Student: The target is the reverse transcriptase zinc-binding domain-containing protein from Digitaria exilis, possibly just one domain of it: MHLLFSCPFAQACWIYLGVLWDLSLHFDIMILRVRESFGSIIFREVIIMAMWSIWTHRNSIIFDGGSLSFMLWRRSFIEGMNSVILRVKPIMKDKINLWLSSLL

The starting nanobody, numbered sequentially along its chain, is: QVQLVQSGGGLVQAGGSLRLSCAASVRIYVLPRMGWYRQAPGKQRELVADIRATGRTIYADSGKGRFTISRDNAKNTVYLQMNRLKPEDTAVYYCHARYGVITRREAWGQGTQVTVSS

In silico complex, binder last:
């Protein structure tokens, strides 16, 4: 569980994302605080993809023999968010696209 | 929290050179934008130079051709090389980082005085 938040690779990802976890809190309270700070209806999609991409990147080391790479993680995260666009309603699609363009 | 620690600066004669350094408390490749701002007495803080994690650079017109921003990922440090300094370059110089794609964050260095005498 804490491997998503506290390992050096995960910390680099969360710094890039601008997310400061308060590990003294229960997980649901931690997520609520980040949601309030982000302030967009796309939060759920973004945070799930961030956590999913961190987790899958770490697992690739175990099964595929790769090494941890912030740059590869970031690429996968952005690609994953582009995939989400294909599965959501138009209002969500527009907001995700606007948000992704702000990252470029 | 990202912390930025500056070094360099001081007094130099017109036409001289200085190099400012800014060390980050984290790997600078996770910081999409880092740069330098300056503030002269009685003036607003203004951009001097900006460098992206990709290496792309932007310079304000006032220092274009004389100032060079660079980054050293191994040392977690961004540099501003200032050549052919003019009295008009006299200011407090501040290192800046902008990051956070979910929650926007900024960090500022402590500032360093650059004084160019005629």
């Amino acid at each position: 569980m804490h491997l998503l938040f506290s390992c050096p690779f995960a910390q680099a990802c969360w710094i890039y994302l601008g997310v400061l976890w308060d590990l003294s809190l229960h997980f649901d309270i931690m997520i609520l605080r980040v949601r309030e700070s982000f302030g967009s209806i796309i939060f759920r999609e973004v945070i799930i993809m961030a956590m999913w991409s961190i987790w899958t990147h770490r697992n690739s080391i175990i099964f595929d023999g790769g090494s941890l790479s912030f740059m590869l993680w970031r690429r996968s995260f952005i690609e994953g968010m582009n995939s989400v666009i294909l599965r959501v309603k138009p209002i969500m699609k527009d907001k995700i696209n606007l948000w992704l363009s702000s990252l470029l | 929290q990202v912390q930025l620690v500056q070094s360099g600066g001081g007094l130099v004669q017109a036409g001289g050179s200085l190099r400012l350094s800014c060390a980050a408390s984290v790997r600078i490749y996770v910081l999409p934008r880092m740069g330098w701002y300056r503030q002269a007495p009685g003036k607003q803080r203004e951009l001097v130079a900006d460098i992206r994690a990709t290496g792309r650079t932007i310079y304000a017109d006032s220092g274009k051709g004389r100032f060079t921003i660079s980054r050293d990922n191994a040392k977690n440090t961004v540099y501003l090389q200032m050549n052919r300094l003019k009295p008009e370059d006299t200011a407090v110089y501040y290192c800046h980082a902008r990051y956070g794609v979910i929650t926007r964050r900024e960090a500022w260095g402590q500032g360093t005085q650059v004084t160019v005498s005629s």

Tutor: All structures and binding outcomes here are computational predictions, and none has been measured.

Student: Does P32→R/G100→N/V101→L/I102→A leave the binder's predicted affinity intact?

Tutor: No, it drops sharply, and no reliable complex emerges. In the parent sequence, CDR1's P32 rests on target Y16, while CDR3 residues 100 to 102 pair their backbone with target Y16 and L17. Binder I102 also fills a hydrophobic patch of target L17, V19, F38 and V46. Alanine would probably underfill it, but any of the substitutions could contribute.

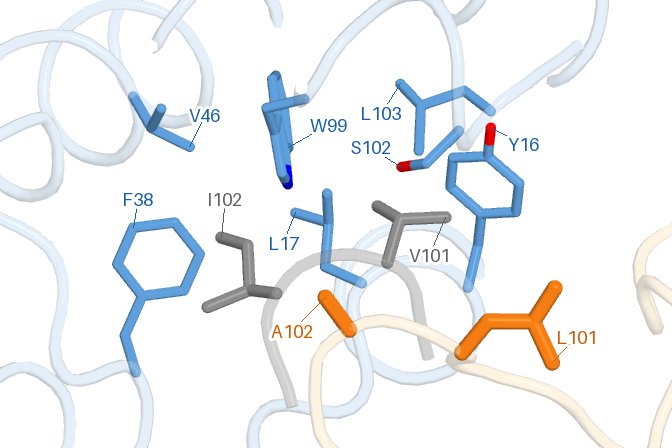
V101→L/I102→A overlaid on the parent pose near target Y16, L17, F38 and W99, with old side chains gray, new ones orange and target residues blue. Throughout, dashed lines are the polar contacts of just the one model drawn; the discussion ignores those that don't recur across predictions.

Student: Indicate whether I102→L alone raises, lowers or preserves predicted binding.

Tutor: It lowers it. Leucine keeps the backbone hydrogen bond to target L17 but trades target V19 for W99, and binder P32 loses target Y16. The isomers are similarly greasy, so isoleucine's branching near the backbone probably fits better.

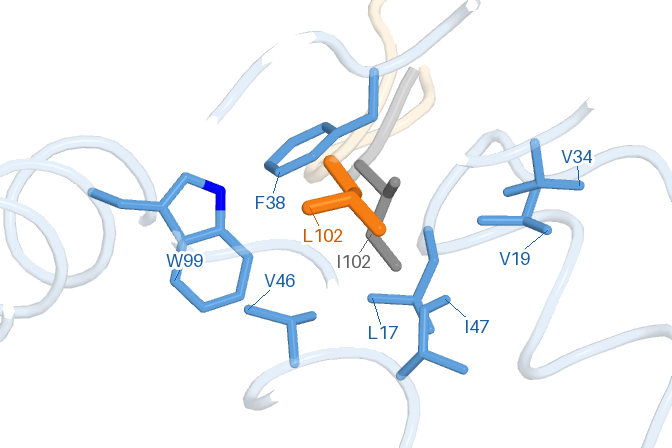
I102→L among target L17, V19, F38, V46 and W99.

Student: True or false: V30→L/T103→E/R105→G changes predicted binding very little.

Tutor: False; it deteriorates badly, leaving no trustworthy pose. The parent's V30 lies against target I15 and F70, its T103 hydrogen-bonds to target S37, and its R105 bonds to the target G18 backbone and leans on L20. Glycine cannot supply those arginine contacts, though that may be only part of the problem.

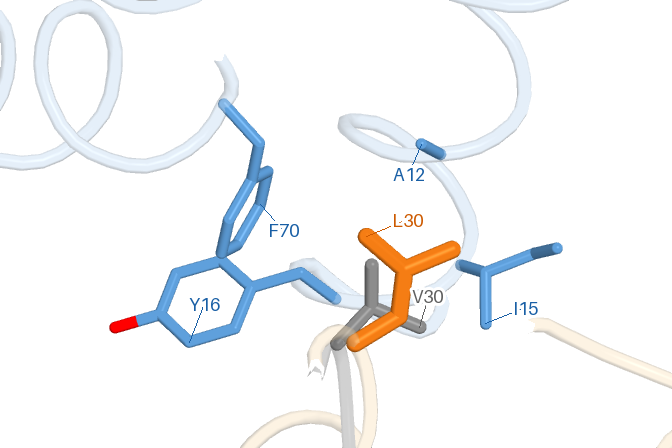
V30→L superimposed on the parent pose beside target A12, I15, Y16 and F70.

Student: Is predicted affinity intact after Y29→W/V101→W/I102→A/R105→S?

Tutor: No, it falls steeply, and the binder has no dependable placement. Its Y29 originally touches target F70, and its V101 nestles among target Y16, L17, W99 and L103. Tryptophan at 101 may crowd that space, while alanine and serine shorten other contacting side chains.

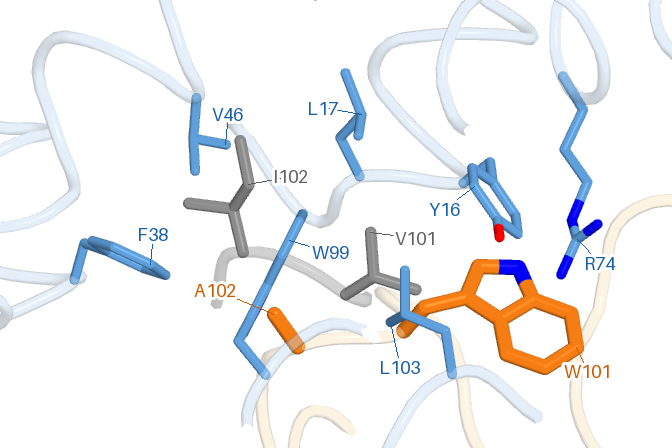
V101→W/I102→A placed on the parent pose near target Y16, L17, F38 and W99.

Student: Does L31→V/V101→K/I102→F raise, lower or preserve predicted binding?

Tutor: It lowers it greatly, with no convincing pose. Binder L31 only grazes target I15, so I suspect CDR3: lysine brings charge into valine's hydrophobic surroundings, and phenylalanine puts a rigid ring where isoleucine fits.

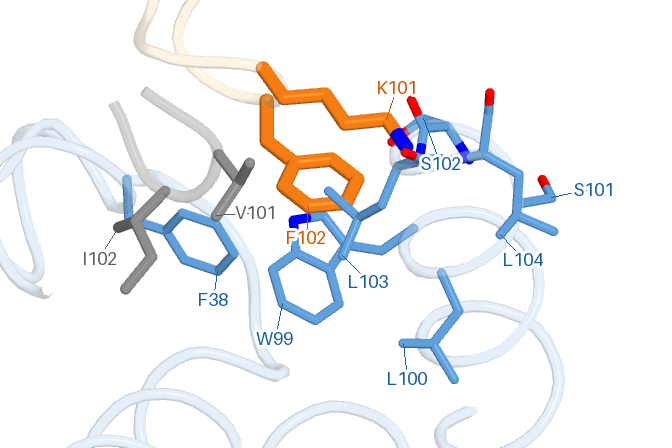
V101→K/I102→F overlaid on the parent pose near target F38, W99 and L103.

Student: True or false: V26→L/Y29→L/V30→L/L31→Y makes little difference to predicted binding.

Tutor: False; it becomes far weaker, and the pose is unresolved. These CDR1 residues originally lie along target I15 and F70. The replacements are still largely hydrophobic, which suggests that shape or loop conformation matters too.

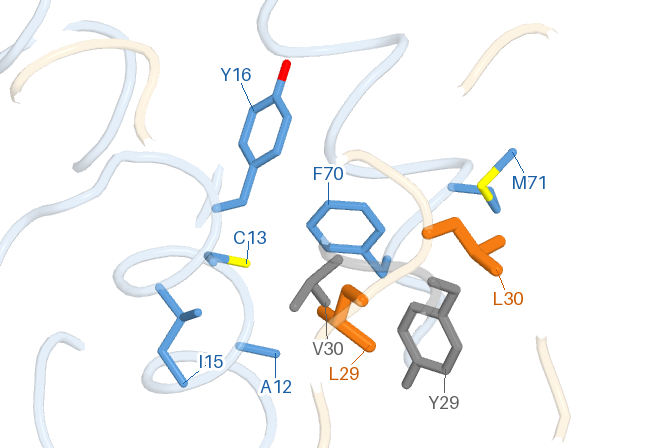
Y29→L/V30→L near target A12, I15, Y16 and F70.

Student: Does Y29→R/V30→A/Y99→K/V101→T leave predicted affinity intact?

Tutor: No, it drops a long way, with no credible complex. The parent's V30 and Y99 both cover target I15. Shrinking one and charging the other may spoil that cover, while threonine adds polarity at 101. The individual effects cannot be separated.

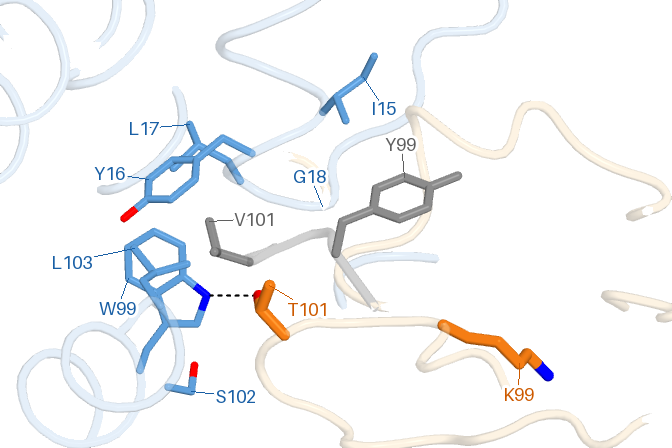
Y99→K/V101→T near target I15, Y16, L17 and W99.

Student: Indicate how Y29→D/Y99→W/T103→I/R105→Q affects predicted binding.

Tutor: It raises it, and this becomes the parent sequence. Binder W99 stays on target I15 and adds a hydrogen bond to its backbone. Binder I103 gives up the bond to target S37 for packing against V34 and S37, and Q105 still bonds to target G18. Binder D29 hardly reaches target F70, but V30 gains target Y16. Better nonpolar packing is a plausible reason, though the credit is shared.

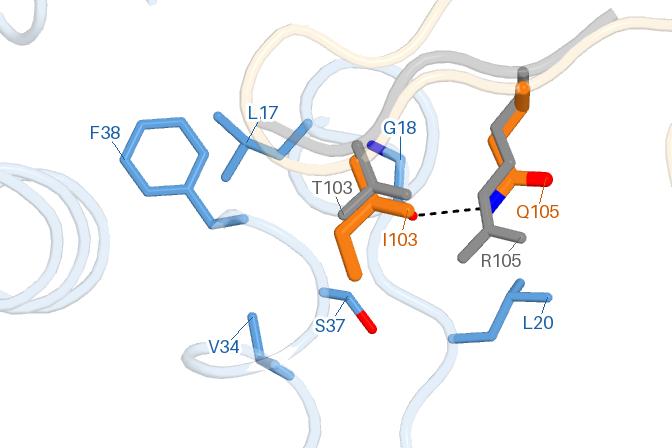
T103→I/R105→Q beside target G18, L20, V34 and S37.

Student: True or false: R27→W/I103→T/Q105→N barely changes predicted binding.

Tutor: False; it deteriorates. Binder W27 settles on target A12, which arginine only brushes. However, T103 loses target V34 despite a new hydrogen bond to the G18 backbone, and the shorter N105 bonds to target G18 without packing against it. The lost packing may outweigh the gains.

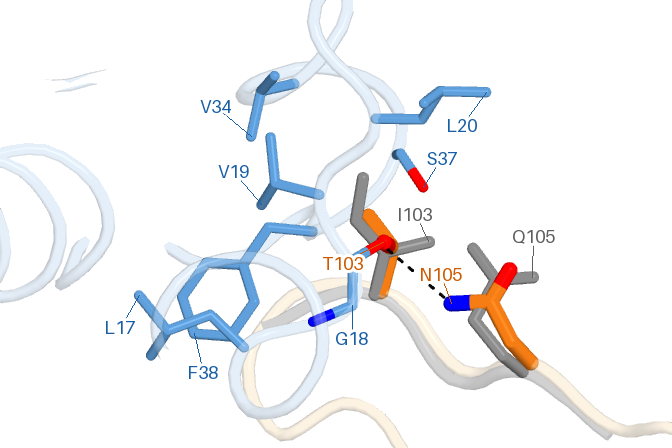
I103→T/Q105→N near target G18, V34 and S37.

Student: Does predicted affinity stay intact with A53→V/V101→A/Q105→R?

Tutor: It actually increases, and we carry all three forward. The restored binder R105 reaches target L20 again. Binder A101 sheds side-chain contact with target W99 and L103 but keeps its backbone bonds to target Y16, L17 and W99, so those bonds may matter more than bulk. In CDR2, neither residue at 53 touches the target consistently.

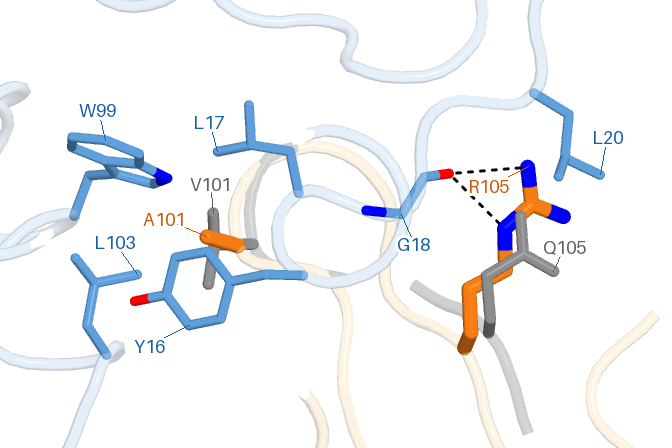
V101→A/Q105→R near target Y16, L17, G18 and L20.

Student: Does P32→F/R33→W/W99→V/I102→W raise, lower or preserve predicted binding?

Tutor: It lowers it greatly, and the binder shifts. Its W102 reaches target F43, I47 and W99 but leaves F38, and its F32 contacts target L103 instead of Y16. Hydrogen bonds to the target disappear from binder positions 33 and 52 to L104, from 99 to I15, and from 100 to Y16. The large rings may be prying the interface out of alignment.

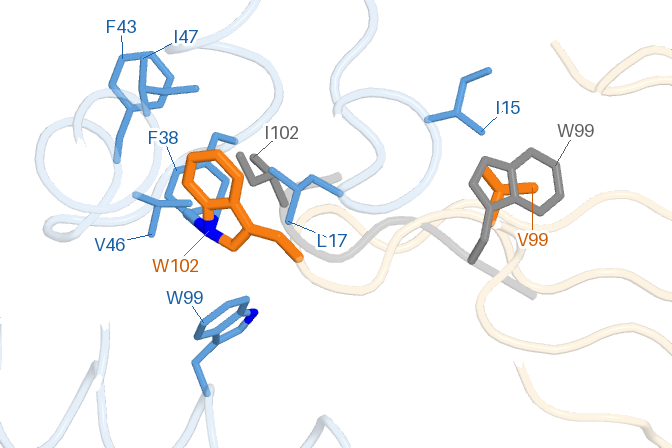
W99→V/I102→W near target I15, L17, F43, I47 and W99.

Student: True or false: V26→I/G100→M/I102→T/I103→T has little effect on predicted binding.

Tutor: False; it deteriorates severely, and the pose moves. Binder residues 100 to 103 lose their backbone pairing with target Y16 and L17. Instead, M100 meets target W99, T102 meets L98 and T103 meets F38, while binder I26 scarcely reaches target I15. Losing glycine's flexibility and both isoleucines' nonpolar surface could dislodge the loop.

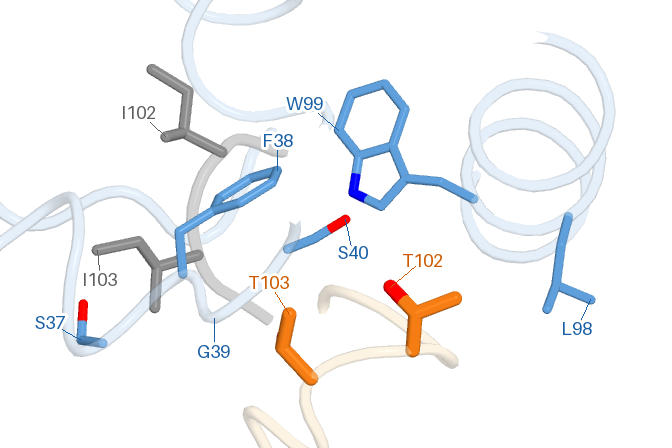
I102→T/I103→T near target F38, L98 and W99, with the parent binder overlaid on the new pose.

Student: Does V30→M leave predicted affinity intact?

Tutor: No, it drops. Binder V30 fits among target A12, I15, Y16 and F70, whereas methionine keeps only A12 and I15. Binder V26 and R27 also lose their packing, although A101 gains target L103. The longer side chain seems to fit this spot poorly and disturb its CDR1 neighbours.

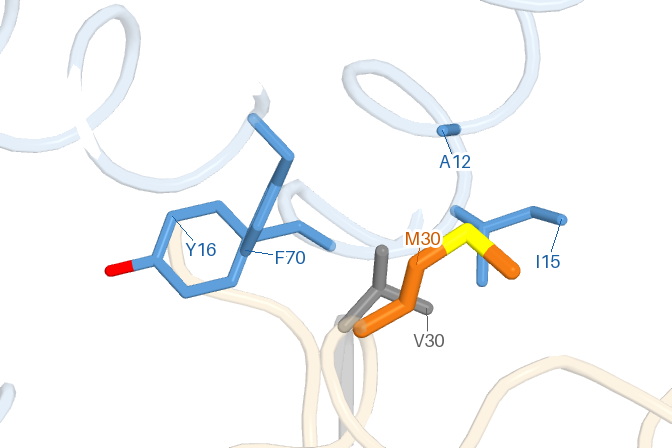
V30→M beside target A12, I15, Y16 and F70.

Student: Indicate which way V30→Y/R33→Q/W99→L/G100→K takes predicted binding.

Tutor: It lowers it drastically, leaving no reliable pose to inspect. Tyrosine may be too large for valine's niche, and lysine may disturb the backbone bond from binder G100 to target Y16. The side chains that bond to target L104 and I15, binder R33 and W99, are also gone.

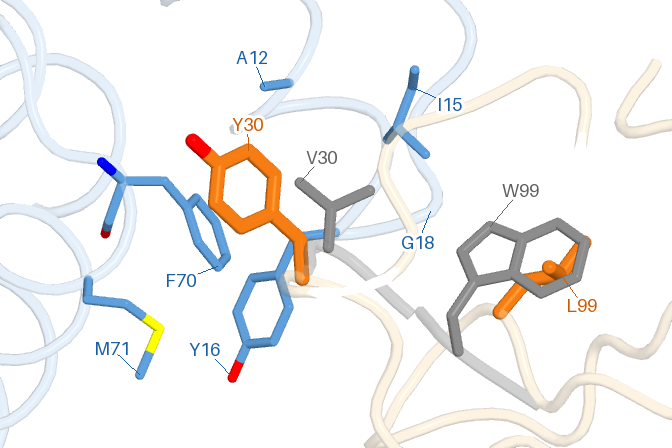
V30→Y/W99→L laid over the parent pose near target I15, Y16 and F70.

Student: True or false: R27→T/V30→N/I103→T changes predicted binding very little.

Tutor: False; it weakens greatly, and no pose is dependable. The parent's R27 rests on target A12, its V30 on the patch around target I15, and its I103 on target V34 and S37. Polar replacements at 30 and 103 probably suit these surfaces poorly.

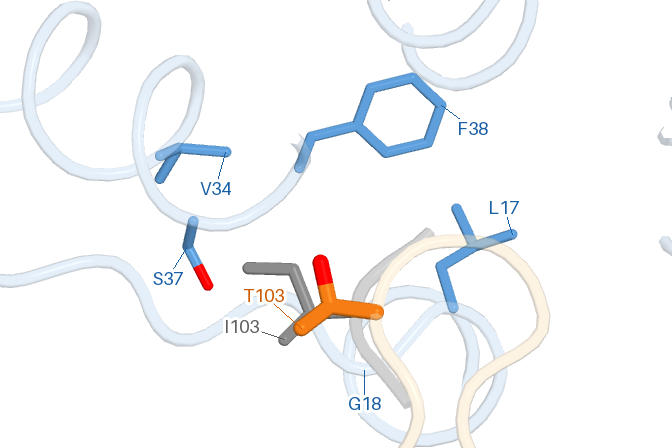
I103→T near target L17, G18, V34 and S37.

Student: Is predicted affinity intact after P32→I?

Tutor: It actually increases, so this is the new parent sequence. Isoleucine keeps target Y16 and also reaches L103, plausibly bridging the two hydrophobic side chains. In CDR2, R52 now packs against target L104, and V53 against target F70 and R74. The gain comes despite binder V30 losing target Y16 and binder W99 losing its hydrogen bond to target I15.

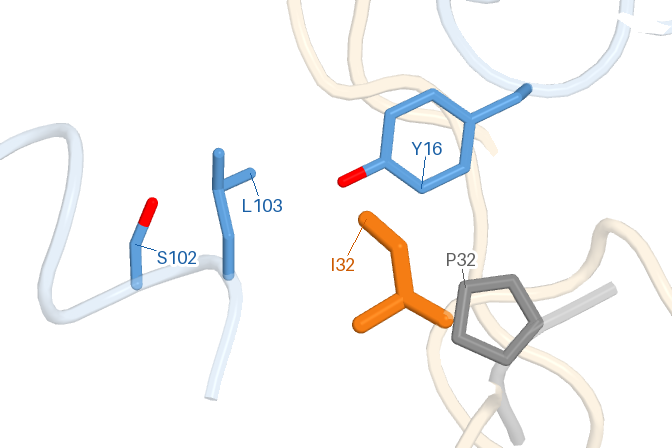
P32→I beside target Y16, S102 and L103.

Student: Does D29→Y/R52→S/I102→L/I103→W raise, lower or preserve predicted binding?

Tutor: It lowers it greatly, with a displaced pose. Binder Y29 regains target F70, but S52 lets go of target L104, and V53 loses target F70 and R74. Binder L102 and W103 abandon target L17 and hydrogen-bond to target S102 instead. The new contacts apparently cannot replace the original CDR3 anchoring.

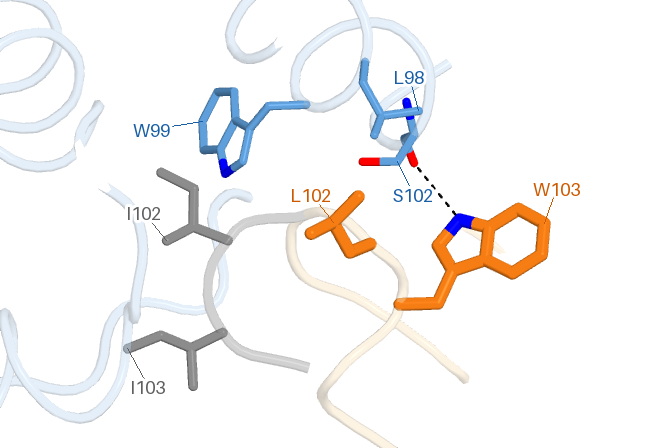
I102→L/I103→W near target L98, W99 and S102, with the parent binder superimposed on the new pose.

Student: True or false: V30→I/A101→L/I102→L/I103→V changes predicted binding very little.

Tutor: False; it deteriorates greatly, although the backbone pairing survives. Binder I30 keeps valine's partners, L101 adds target F77 and W99, and L102 adds target I47 and W99. Binder V103 trades target G18, V34 and S37 for F38, and V53 loses target F70 and R74. These contacts do not readily explain so large a drop, but evidently touching more residues need not help.

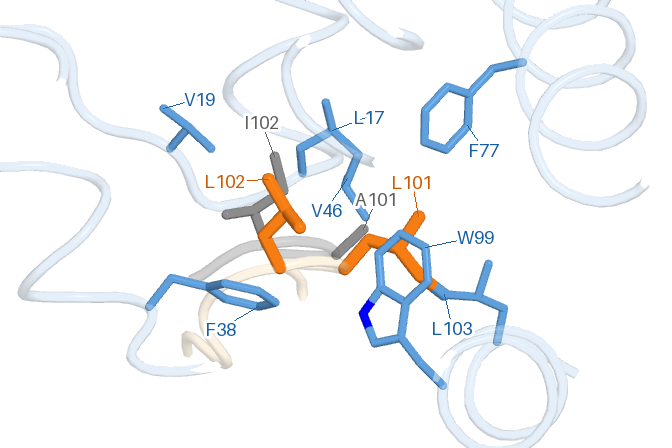
A101→L/I102→L near target L17, F38, F77 and W99.

Student: Which design comes out best overall?

Tutor: The one carrying Y29→D/P32→I/A53→V/Y99→W/V101→A/T103→I, with R105 back as it began. It has a confidently modelled interface and is predicted to bind far better than the start: QVQLVQSGGGLVQAGGSLRLSCAASVRIDVLIRMGWYRQAPGKQRELVADIRVTGRTIYADSGKGRFTISRDNAKNTVYLQMNRLKPEDTAVYYCHARWGAIIRREAWGQGTQVTVSS

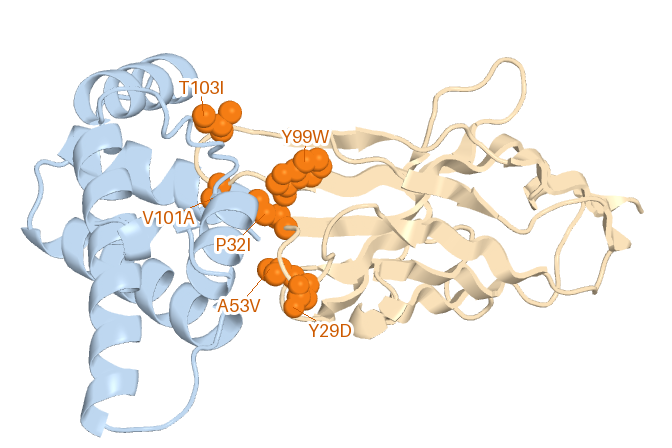
The final complex, with the target pale blue, the binder pale orange and side chains that differ from the start as orange spheres.

Student: What does this target want from a binder?

Tutor: The predictions favor a CDR3 whose residues 100 to 103 pair their backbone with target Y16 and L17. That stretch does best with glycine at 100, a small nonpolar residue at 101, isoleucine at 102 for target L17, V19, F38 and V46, and isoleucine at 103 for target V34 and S37. On either side, tryptophan at 99 covers target I15 and arginine at 105 bonds to target G18.

In CDR1, they favor compact valine at 30 against target A12, I15 and F70, and isoleucine at 32 between target Y16 and L103. Binder V53 adds packing on target F70 and R74, while arginines at 33, 52 and 98 bond to the target backbone at L104 or S102.

They disfavor lengthening residue 30, replacing I102 even with leucine, and combinations that put bulky rings or polar side chains at 101 to 103. Only the preferences at 30, 32 and 102 rest on single substitutions, so the others are more tentative.